A tryptophan on a helix, with glutamates to one side and a lysine and an arginine to the other, marks this site on DNA polymerase V from Enterobacterales. The binder is an antibody Fv. All structures and binding effects described here are computed; none has been measured.

Target: MPRDYEITTAFKDAIKLDAKSRRIVTTNDFRLALEKYNHHWPLEECNWWIKRYQTFFFELVTDGGENKTWALRNIGYVR

Starting design: VH: QITLKESGPTLVKPTQTLTLTCTFSGFSLSEYLLGISWIRQPPGKALEWLALIDYNDKKYNNPSLKSRLTVTKDTSKNQVVLTMTNMDPVDTATYYCARQRGFAPPRYWGQGTLVTVSS VL: DIQMTQSPSSLSTSVGDRVTITCRASQGIDDELAWYQQKPGKAPKLLIYEASTLRSGVASRFSGSGSGTDFTFTISSLQPEDVATYFCQQSYSNSLTFGQGTKLEIK

Co-folded model of the target and the binder:
């Protein structure tokens, strides 16, 4: 039976650093990480989950596609 | 590969109880955050959400219809059952079941079944 | 609870024209709005979610915009296969609410 910590772990596994050391996750990299735990989510469900449960990540401006780039908020600005 | 299908009577008399079954394949309702929604559409009119039952057996009902609706699931049979009491001709509609995760918009819908309520 | 008011209720226009449909929520729903296409005898097809995110495999001539209470759906150049009824749907509350629909026809 899958547990919510597998979902959170998959999200953490999908975190990468960009050239400016920002923590980012693409929606597709999250989906691929979920596949390793046998969780088969389409991109819209991945986006819904990230938006709801990873509230310190925000969507970078994109072309409106489903494979979004999510970036960790600057903690100094959010505090 | 993910499919849903509604089954049940296509003609119901006023005051009778409607029972519809959603049979699905390609997923299990035990999966995290999954749920089955029931949605209806009277001919030529707007879609109306009726109910949702989720993987934790938590149930959500349209408040305007709550006293008339019962939703149950049998995870081992991949089925969800909607029961709606005291049917009236205004309840004539196509009834759909749909899969969603959390409250994300449902992506996967059944073909729908027309239920006519008349004498 | 949250009411979705869609306009126009019907629209007749020519192939190649730009189509605009609007949806207004009775209260703020952030960007939690979806757009569906429905053809006769078929279940609705999700085109756009979160106001502006185009579902993969949906033609790029479809787009959405807006936040808060006012939302717009656009077809940049109408094609014959786009004849359908279009619905907005809010997913902000646990009680999902649909707009009345806009029937789109070709002149």
């Amino acid at each position: 039976m899958p547990r919510d910590y597998e979902i959170t772990t998959a999200f953490k596994d999908a975190i990468k650093l960009d050239a400016k050391s920002r923590r980012i996750v693409t929606t597709n990299d999250f989906r691929l990480a979920l596949e390793k735990y046998n969780h088969h989510w389409p991109l819209e469900e991945c986006n819904w989950w990230i938006k709801r449960y990873q509230t310190f990540f925000f969507e970078l401006v994109t072309d409106g596609g489903e494979n979004k780039t999510w970036a960790l908020r600057n903690i100094g600005y959010v505090r | 590969q993910i499919t849903l299908k509604e089954s049940g009577p296509t003609l119901v008399k006023p005051t009778q109880t409607l029972t519809l079954t959603c049979t699905f394949s390609g997923f299990s309702l035990s999966e995290y955050l999954l749920g089955i929604s029931w949605i209806r559409q009277p001919p030529g009119k707007a879609l109306e959400w009726l109910a949702l039952i989720d993987y934790n057996d938590k149930k959500y009902n349209n408040p305007s219809l709550k006293s008339r609706l019962t939703v149950t699931k049998d995870t081992s049979k991949n089925q969800v059952v909607l029961t709606m009491t005291n049917m009236d001709p205004v309840d004539t509609a196509t009834y759909y079941c749909a899969r969603q995760r959390g409250f994300a918009p449902p992506r996967y819908w059944g073909q729908g079944t027309l239920v006519t309520v008349s004498s | 609870d949250i009411q979705m008011t869609q306009s126009p209720s019907s629209l007749s226009t020519s192939v190649g024209d730009r189509v605009t449909i609007t949806c207004r929520a009775s209260q703020g729903i952030d960007d939690e709005l979806a757009w569906y296409q429905q053809k006769p005898g078929k279940a609705p097809k999700l085109l756009i979610y979160e106001a502006s995110t185009l579902r993969s495999g949906v033609a790029s001539r479809f787009s959405g915009s807006g936040s808060g209470t006012d939302f717009t759906f656009t077809i940049s150049s109408l094609q014959p296969e786009d004849v359908a009824t279009y619905f907005c749907q809010q997913s902000y509350s646990n009680s999902l609410t649909f707009g009345q629909g806009t029937k789109l026809e070709i002149k």

Numbering is sequential along each chain, not by an antibody scheme. Binder residues are labelled heavy-chain or light-chain; unlabelled ones, like that tryptophan, Trp48, are the target's. Each trial modifies the incumbent, the best design so far.

## Trial 1

Q: Heavy-chain Gly102 grazes Trp48, while light-chain Tyr49 lies against Glu44 and Glu66 and hydrogen-bonds to Asn47 and Glu66. What does enlarging both with G102K/Y49W do?

A: The variant ranks far lower, with no reliable pose. Crowding is plausible, but neither substitution can be singled out.

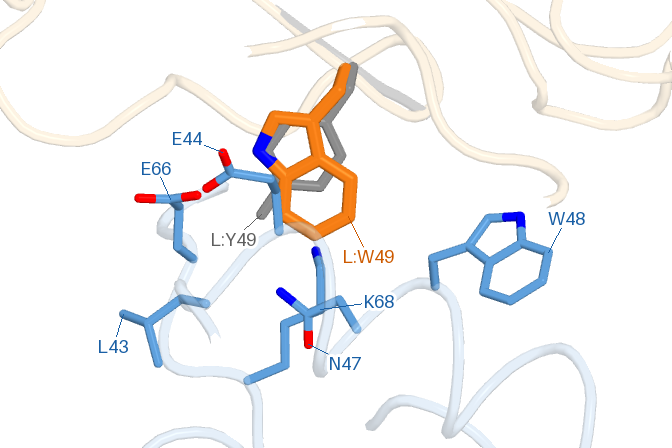
Light-chain Y49W overlaid on the incumbent's pose near Glu44, Asn47 and Glu66, with the old side chain gray, the new orange and target residues blue. Throughout, dashed lines are the polar contacts of just the one model drawn; the text goes by what most predictions agree on, which may be fewer bonds.

## Trial 2

Q: Heavy-chain Arg107 contacts Pro42 and forms a salt bridge with Glu44. How does R107A fare?

A: It comes out ahead in the prediction and becomes the incumbent. The alanine still touches Glu44. Heavy-chain Tyr108 now meets Pro42 and hydrogen-bonds to Glu44, which also gains a salt bridge from light-chain Arg55. Removing one long side chain probably lets two others in.

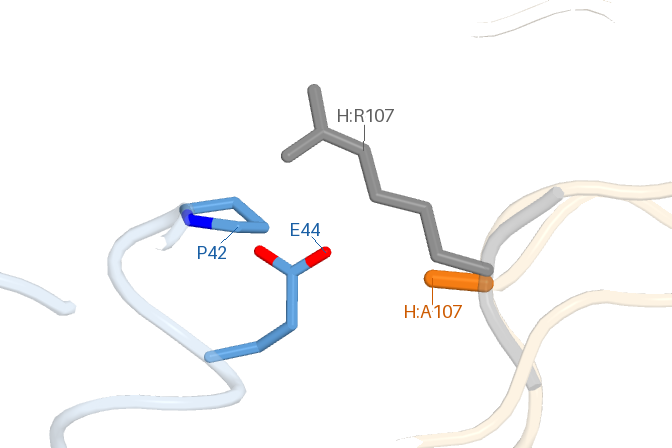
Heavy-chain R107A beside Pro42 and Glu44.

## Trial 3

Q: Heavy-chain Arg101 rests on Trp41 and pairs with Glu45; light-chain Arg55 rests on Glu66 and pairs with Glu44. What follows from R101N/R55Q?

A: The result is a far poorer predicted binder that cannot be placed confidently. Losing two positive charges opposite glutamates is the likely cause.

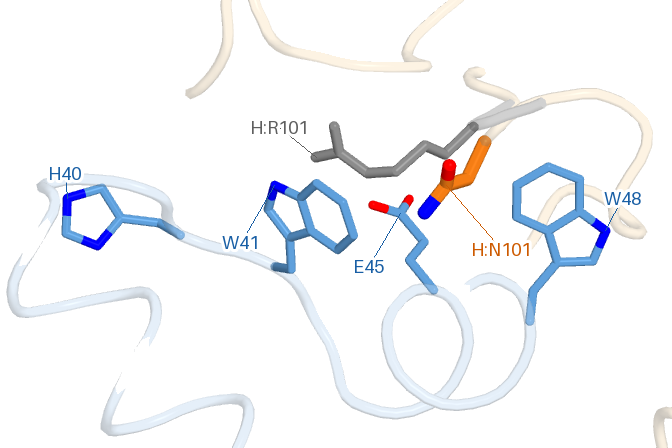
Heavy-chain R101N overlaid on the incumbent's pose near Trp41, Glu45 and Trp48.

## Trial 4

Q: Light-chain Glu50 skims Asn47, Trp48, Lys51 and Lys68; light-chain Thr53 contacts Glu66 and hydrogen-bonds to Lys68. What about E50Y/T53H?

A: It comes out far behind in the prediction. The tyrosine meets Trp48 and Lys51, and the histidine touches Lys68 and hydrogen-bonds to Glu59. However, light-chain Glu32 loses its salt bridge to Lys51, so the new contacts may be worth less than those they displace.

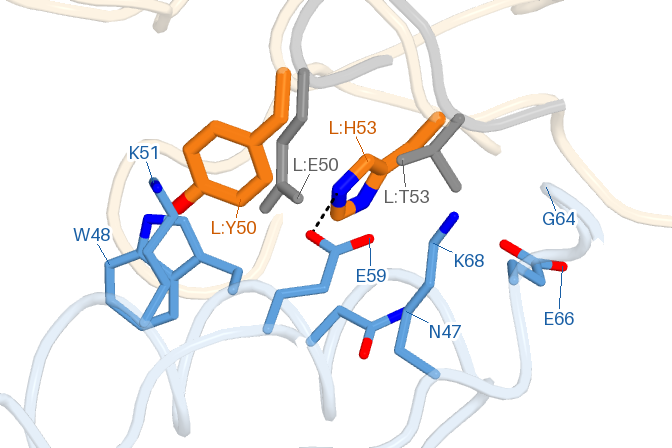
Light-chain E50Y/T53H with Trp48, Lys51, Glu59 and Lys68.

## Trial 5

Q: Light-chain Tyr49, a framework residue, hydrogen-bonds to Asn47 and Glu66. Where does Y49F land?

A: Far lower in the ranking, and without a dependable pose. Only the hydroxyl is removed, which suggests that its hydrogen bonds help seat the light chain.

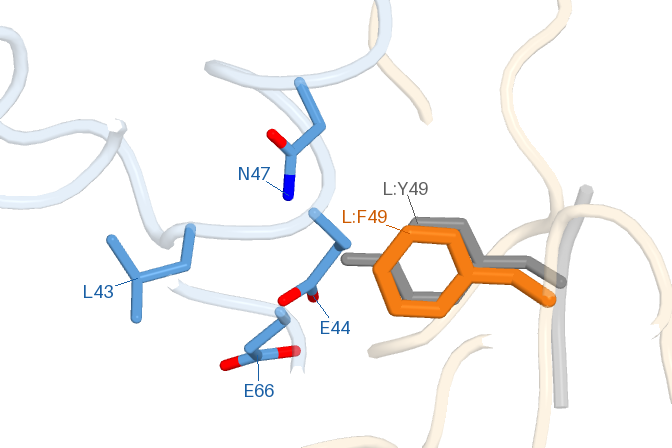
Light-chain Y49F near Glu44, Asn47 and Glu66.

## Trial 6

Q: Heavy-chain Arg99 forms a salt bridge with Glu45, and heavy-chain Phe103 brushes Trp48. What does R99Y/F103I do?

A: It ranks far lower, its placement uncertain. The lost charge is a suspect, but the pair cannot establish that.

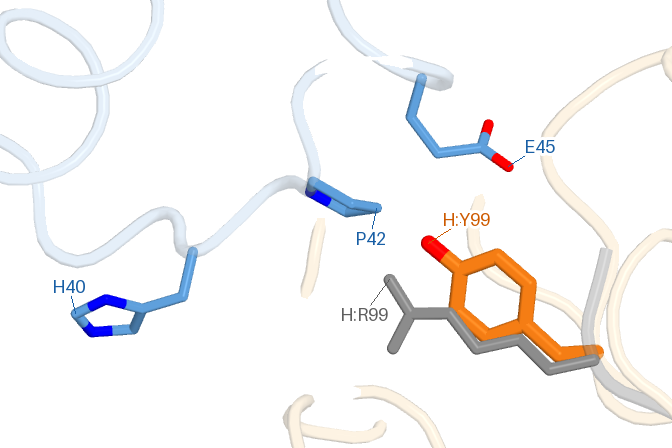
Heavy-chain R99Y near His40, Pro42 and Glu45.

## Trial 7

Q: And heavy-chain F103I alone, at that slight contact with Trp48?

A: This too is a far poorer predicted binder with no settled pose, so the previous trial cannot convict heavy-chain R99Y. The contacts do not explain the drop; perhaps a β-branched side chain distorts the loop.

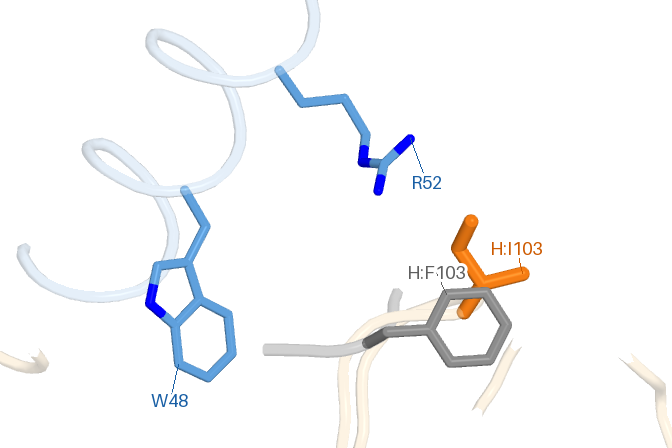
Heavy-chain F103I with Trp48 and Arg52.

## Trial 8

Q: Heavy-chain Ser30 has a backbone hydrogen bond with Arg3, and heavy-chain Gly102 hardly reaches Trp48. How does S30G/G102P compare?

A: It is a better predicted binder, and both substitutions carry forward. The new glycine makes no lasting contact, while the proline lies against Trp48 and adds a backbone hydrogen bond to it. Heavy-chain Glu31 gains hydrogen bonds to His39 and Trp41, as heavy-chain Tyr32 leaves Trp41. Proline may stiffen its loop while glycine lets the neighbouring loop adjust, though their shares are not separated.

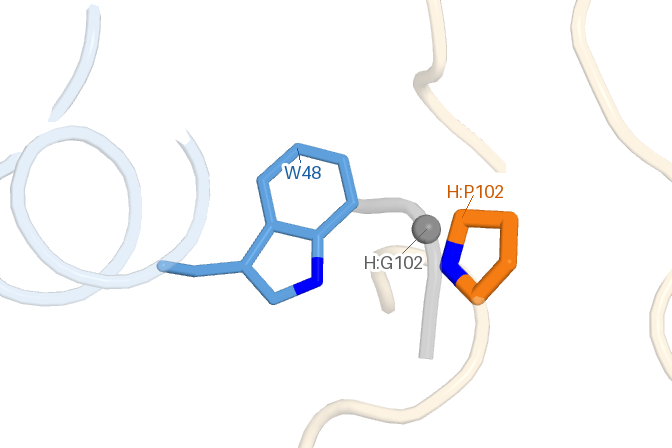
Heavy-chain G102P beside Trp48.

## Trial 9

Q: Heavy-chain Phe103 now leans on Arg52. What happens with F103G?

A: The design ranks lower. Glycine only grazes Trp48, heavy-chain Pro102 loses its hydrogen bond, and packing against His39 and Ile7 lapses. The ring probably supports the loop as well as covering the arginine.

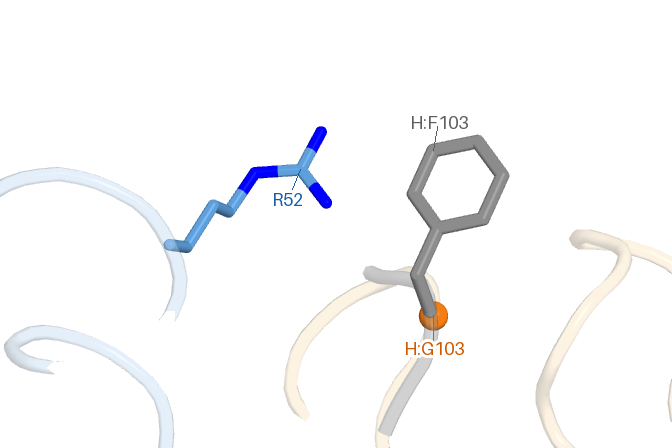
Heavy-chain F103G beside Arg52.

## Trial 10

Q: Heavy-chain Gly30 has no stable contact; heavy-chain Arg101 touches Trp41 and Trp48 while pairing with Glu45. What of G30D/R101Q?

A: It falls far behind in the prediction. The aspartate brushes Arg3, and the glutamine touches Glu45 without a salt bridge. Other binder residues pick up contacts with both tryptophans, but heavy-chain Glu31 loses its hydrogen bonds. Arginine's combination of reach and charge is probably missed, although the aspartate may contribute.

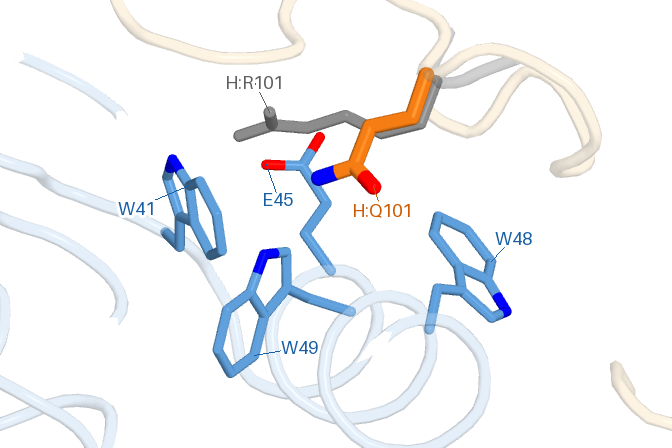
Heavy-chain R101Q among Trp41, Glu45, Trp48 and Trp49.

## Trial 11

Q: Heavy-chain Ala104 sits against Trp48, and light-chain Ser56 hydrogen-bonds twice to Glu66. How does A104K/S56N do?

A: It is a poorer predicted binder. The asparagine touches Glu66 but keeps only the backbone hydrogen bond. The lysine still meets Trp48, joined by heavy-chain Pro105 and light-chain Tyr49, but heavy-chain Leu33 and Arg101 lose that contact and heavy-chain Pro102 loses its hydrogen bond. Either disturbance could be responsible.

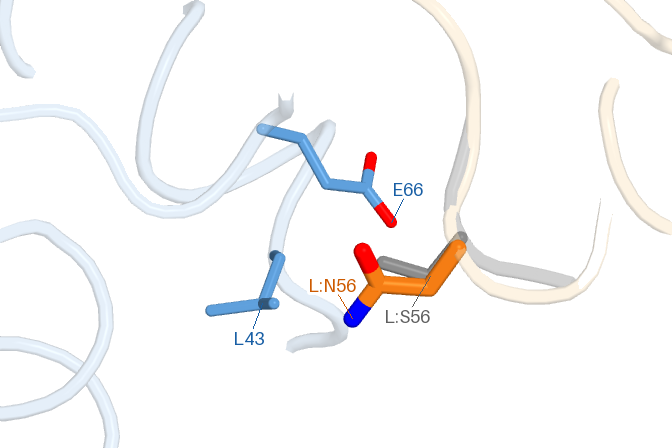
Light-chain S56N with Leu43 and Glu66.

## Trial 12

Q: Heavy-chain Leu34 just reaches Glu45, while light-chain Arg55 pairs with Glu44 and touches Glu66. What does L34Y/R55G bring?

A: A far lower rank and no trustworthy pose. Added bulk, lost charge or both could be at work.

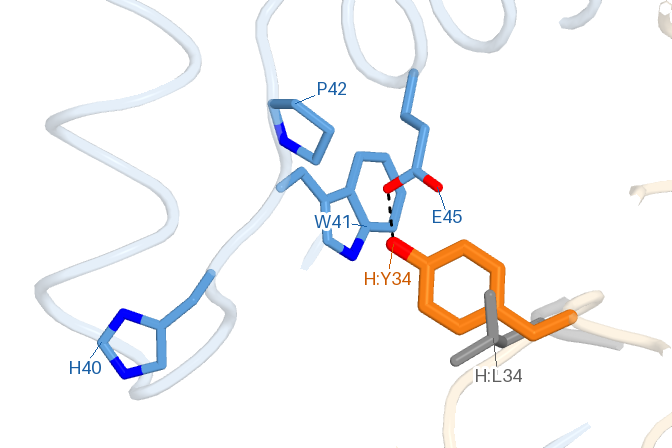
Heavy-chain L34Y near Trp41, Pro42 and Glu45.

## Trial 13

Q: What about light-chain R55G by itself, opposite Glu44 and Glu66?

A: It also comes out far behind in the prediction. Glycine scarcely reaches Glu66, and the salt bridge is gone. Heavy-chain Ala107 and Tyr108 lose their packing against Glu44, as does heavy-chain Pro102 against Trp48. This arginine seems to steady both chains on the target.

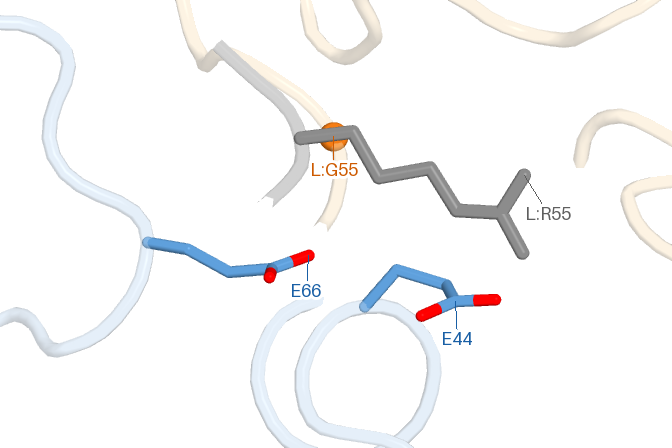
Light-chain R55G with Glu44 and Glu66.

## Trial 14

Q: Heavy-chain Gly30 has no regular partner on the target. What does G30Q do?

A: It ranks about the same, and the incumbent stays. Glutamine merely skims Arg3, presumably too lightly to matter.

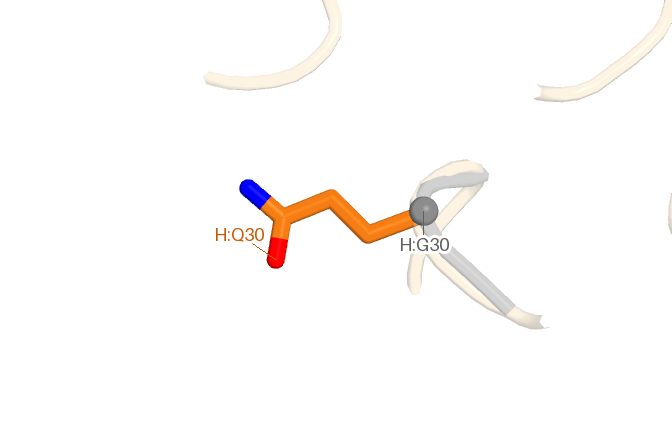
Heavy-chain G30Q, with no target residue near enough to draw.

## Trial 15

Q: Neither heavy-chain Gly30 nor heavy-chain Tyr55 touches the target consistently. How does G30E/Y55W fare?

A: The prediction is roughly level, so neither is kept. The glutamate brushes Arg3 and the tryptophan finds no steady partner, suggesting that both are peripheral.

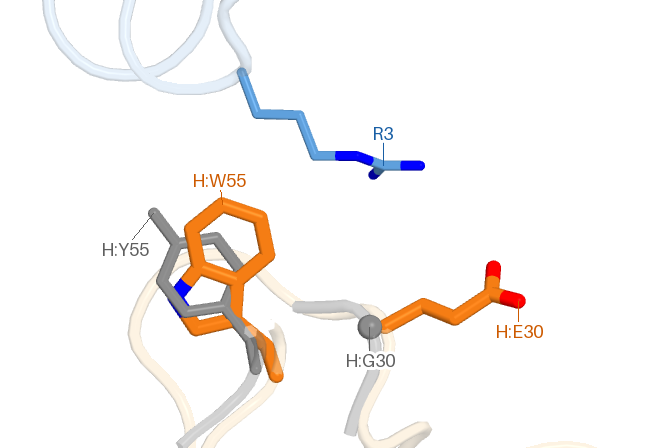
Heavy-chain G30E/Y55W with Arg3.

## Trial 16

Q: Heavy-chain Phe103 rests on Arg52; heavy-chain Tyr108 covers Pro42 and Glu44 and hydrogen-bonds to the latter. Where does F103Q/Y108R stand?

A: It ranks far lower. The glutamine hydrogen-bonds to Arg52, and the new arginine touches Pro42 and forms a salt bridge with Glu44. Yet heavy-chain Leu33 leaves Tyr53, and heavy-chain Pro102 loses its packing against Trp48. The new polar contacts apparently cannot replace the fit of the two rings.

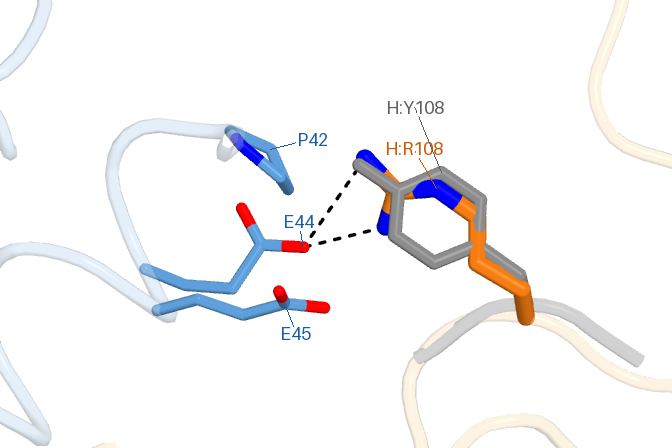
Heavy-chain Y108R near Pro42, Glu44 and Glu45.

## Trial 17

Q: Heavy-chain Pro102 meets Trp48 through packing and a backbone hydrogen bond. What comes of P102Y?

A: A far poorer predicted binder. Tyrosine still contacts Trp48, but the backbone bond disappears, along with the hydrogen bonds from heavy-chain Glu31 to His39 and Trp41. Proline's value likely lies in the backbone shape it imposes.

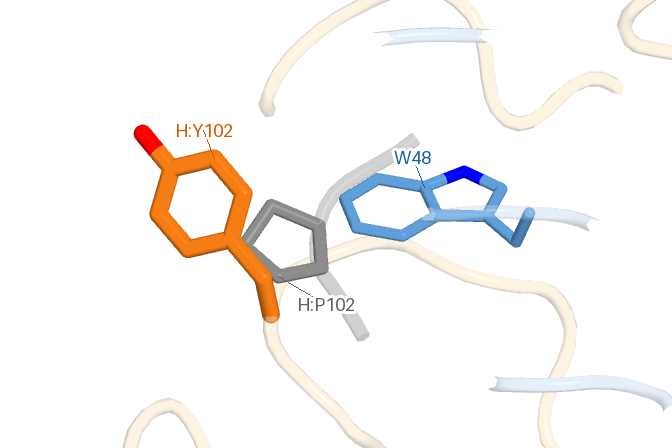
Heavy-chain P102Y beside Trp48.

## What the target asks of a binder

The best design comes from trial 8. It carries heavy-chain S30G/G102P/R107A, ranks far higher than the start and has a confidently predicted interface.

Final design: VH: QITLKESGPTLVKPTQTLTLTCTFSGFSLGEYLLGISWIRQPPGKALEWLALIDYNDKKYNNPSLKSRLTVTKDTSKNQVVLTMTNMDPVDTATYYCARQRPFAPPAYWGQGTLVTVSS VL: DIQMTQSPSSLSTSVGDRVTITCRASQGIDDELAWYQQKPGKAPKLLIYEASTLRSGVASRFSGSGSGTDFTFTISSLQPEDVATYFCQQSYSNSLTFGQGTKLEIK

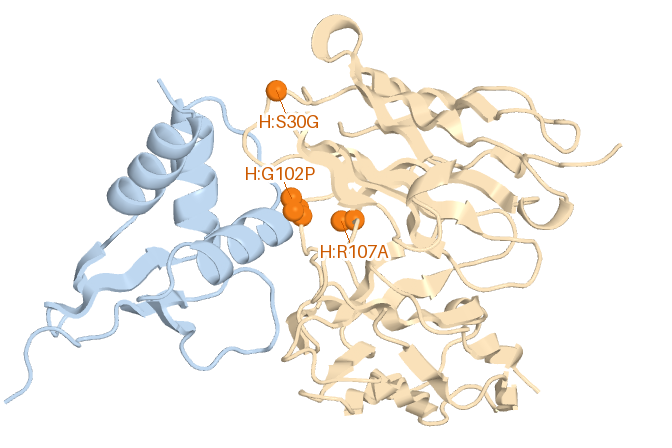
The final complex, target pale blue and binder pale orange, with side chains that differ from the start as orange spheres.

The predictions favor well-placed positive charge at the helical glutamates: light-chain Arg55 at Glu44 and, on evidence from paired substitutions only, heavy-chain Arg99 and Arg101 at Glu45. A small heavy-chain Ala107 appears to leave room for heavy-chain Tyr108 at Pro42 and Glu44.

Around Trp48 they favor rigid heavy-chain Pro102, accompanied by nonpolar heavy-chain Leu33 and Ala104, with aromatic heavy-chain Phe103 against Arg52. Light-chain Tyr49 needs its hydroxyl for the modelled bonds to Asn47 and Glu66. Acidic light-chain Asp31 and Glu32 at Lys51, and heavy-chain Glu31 at His39 and Trp41, extend the interface, though none is varied.

Heavy-chain positions 30 and 55 look tolerant. Elsewhere, the predictions argue against neutralizing the remaining interface arginines, replacing the loop's proline or phenylalanine, and adding contacts at the expense of those their neighbours already make.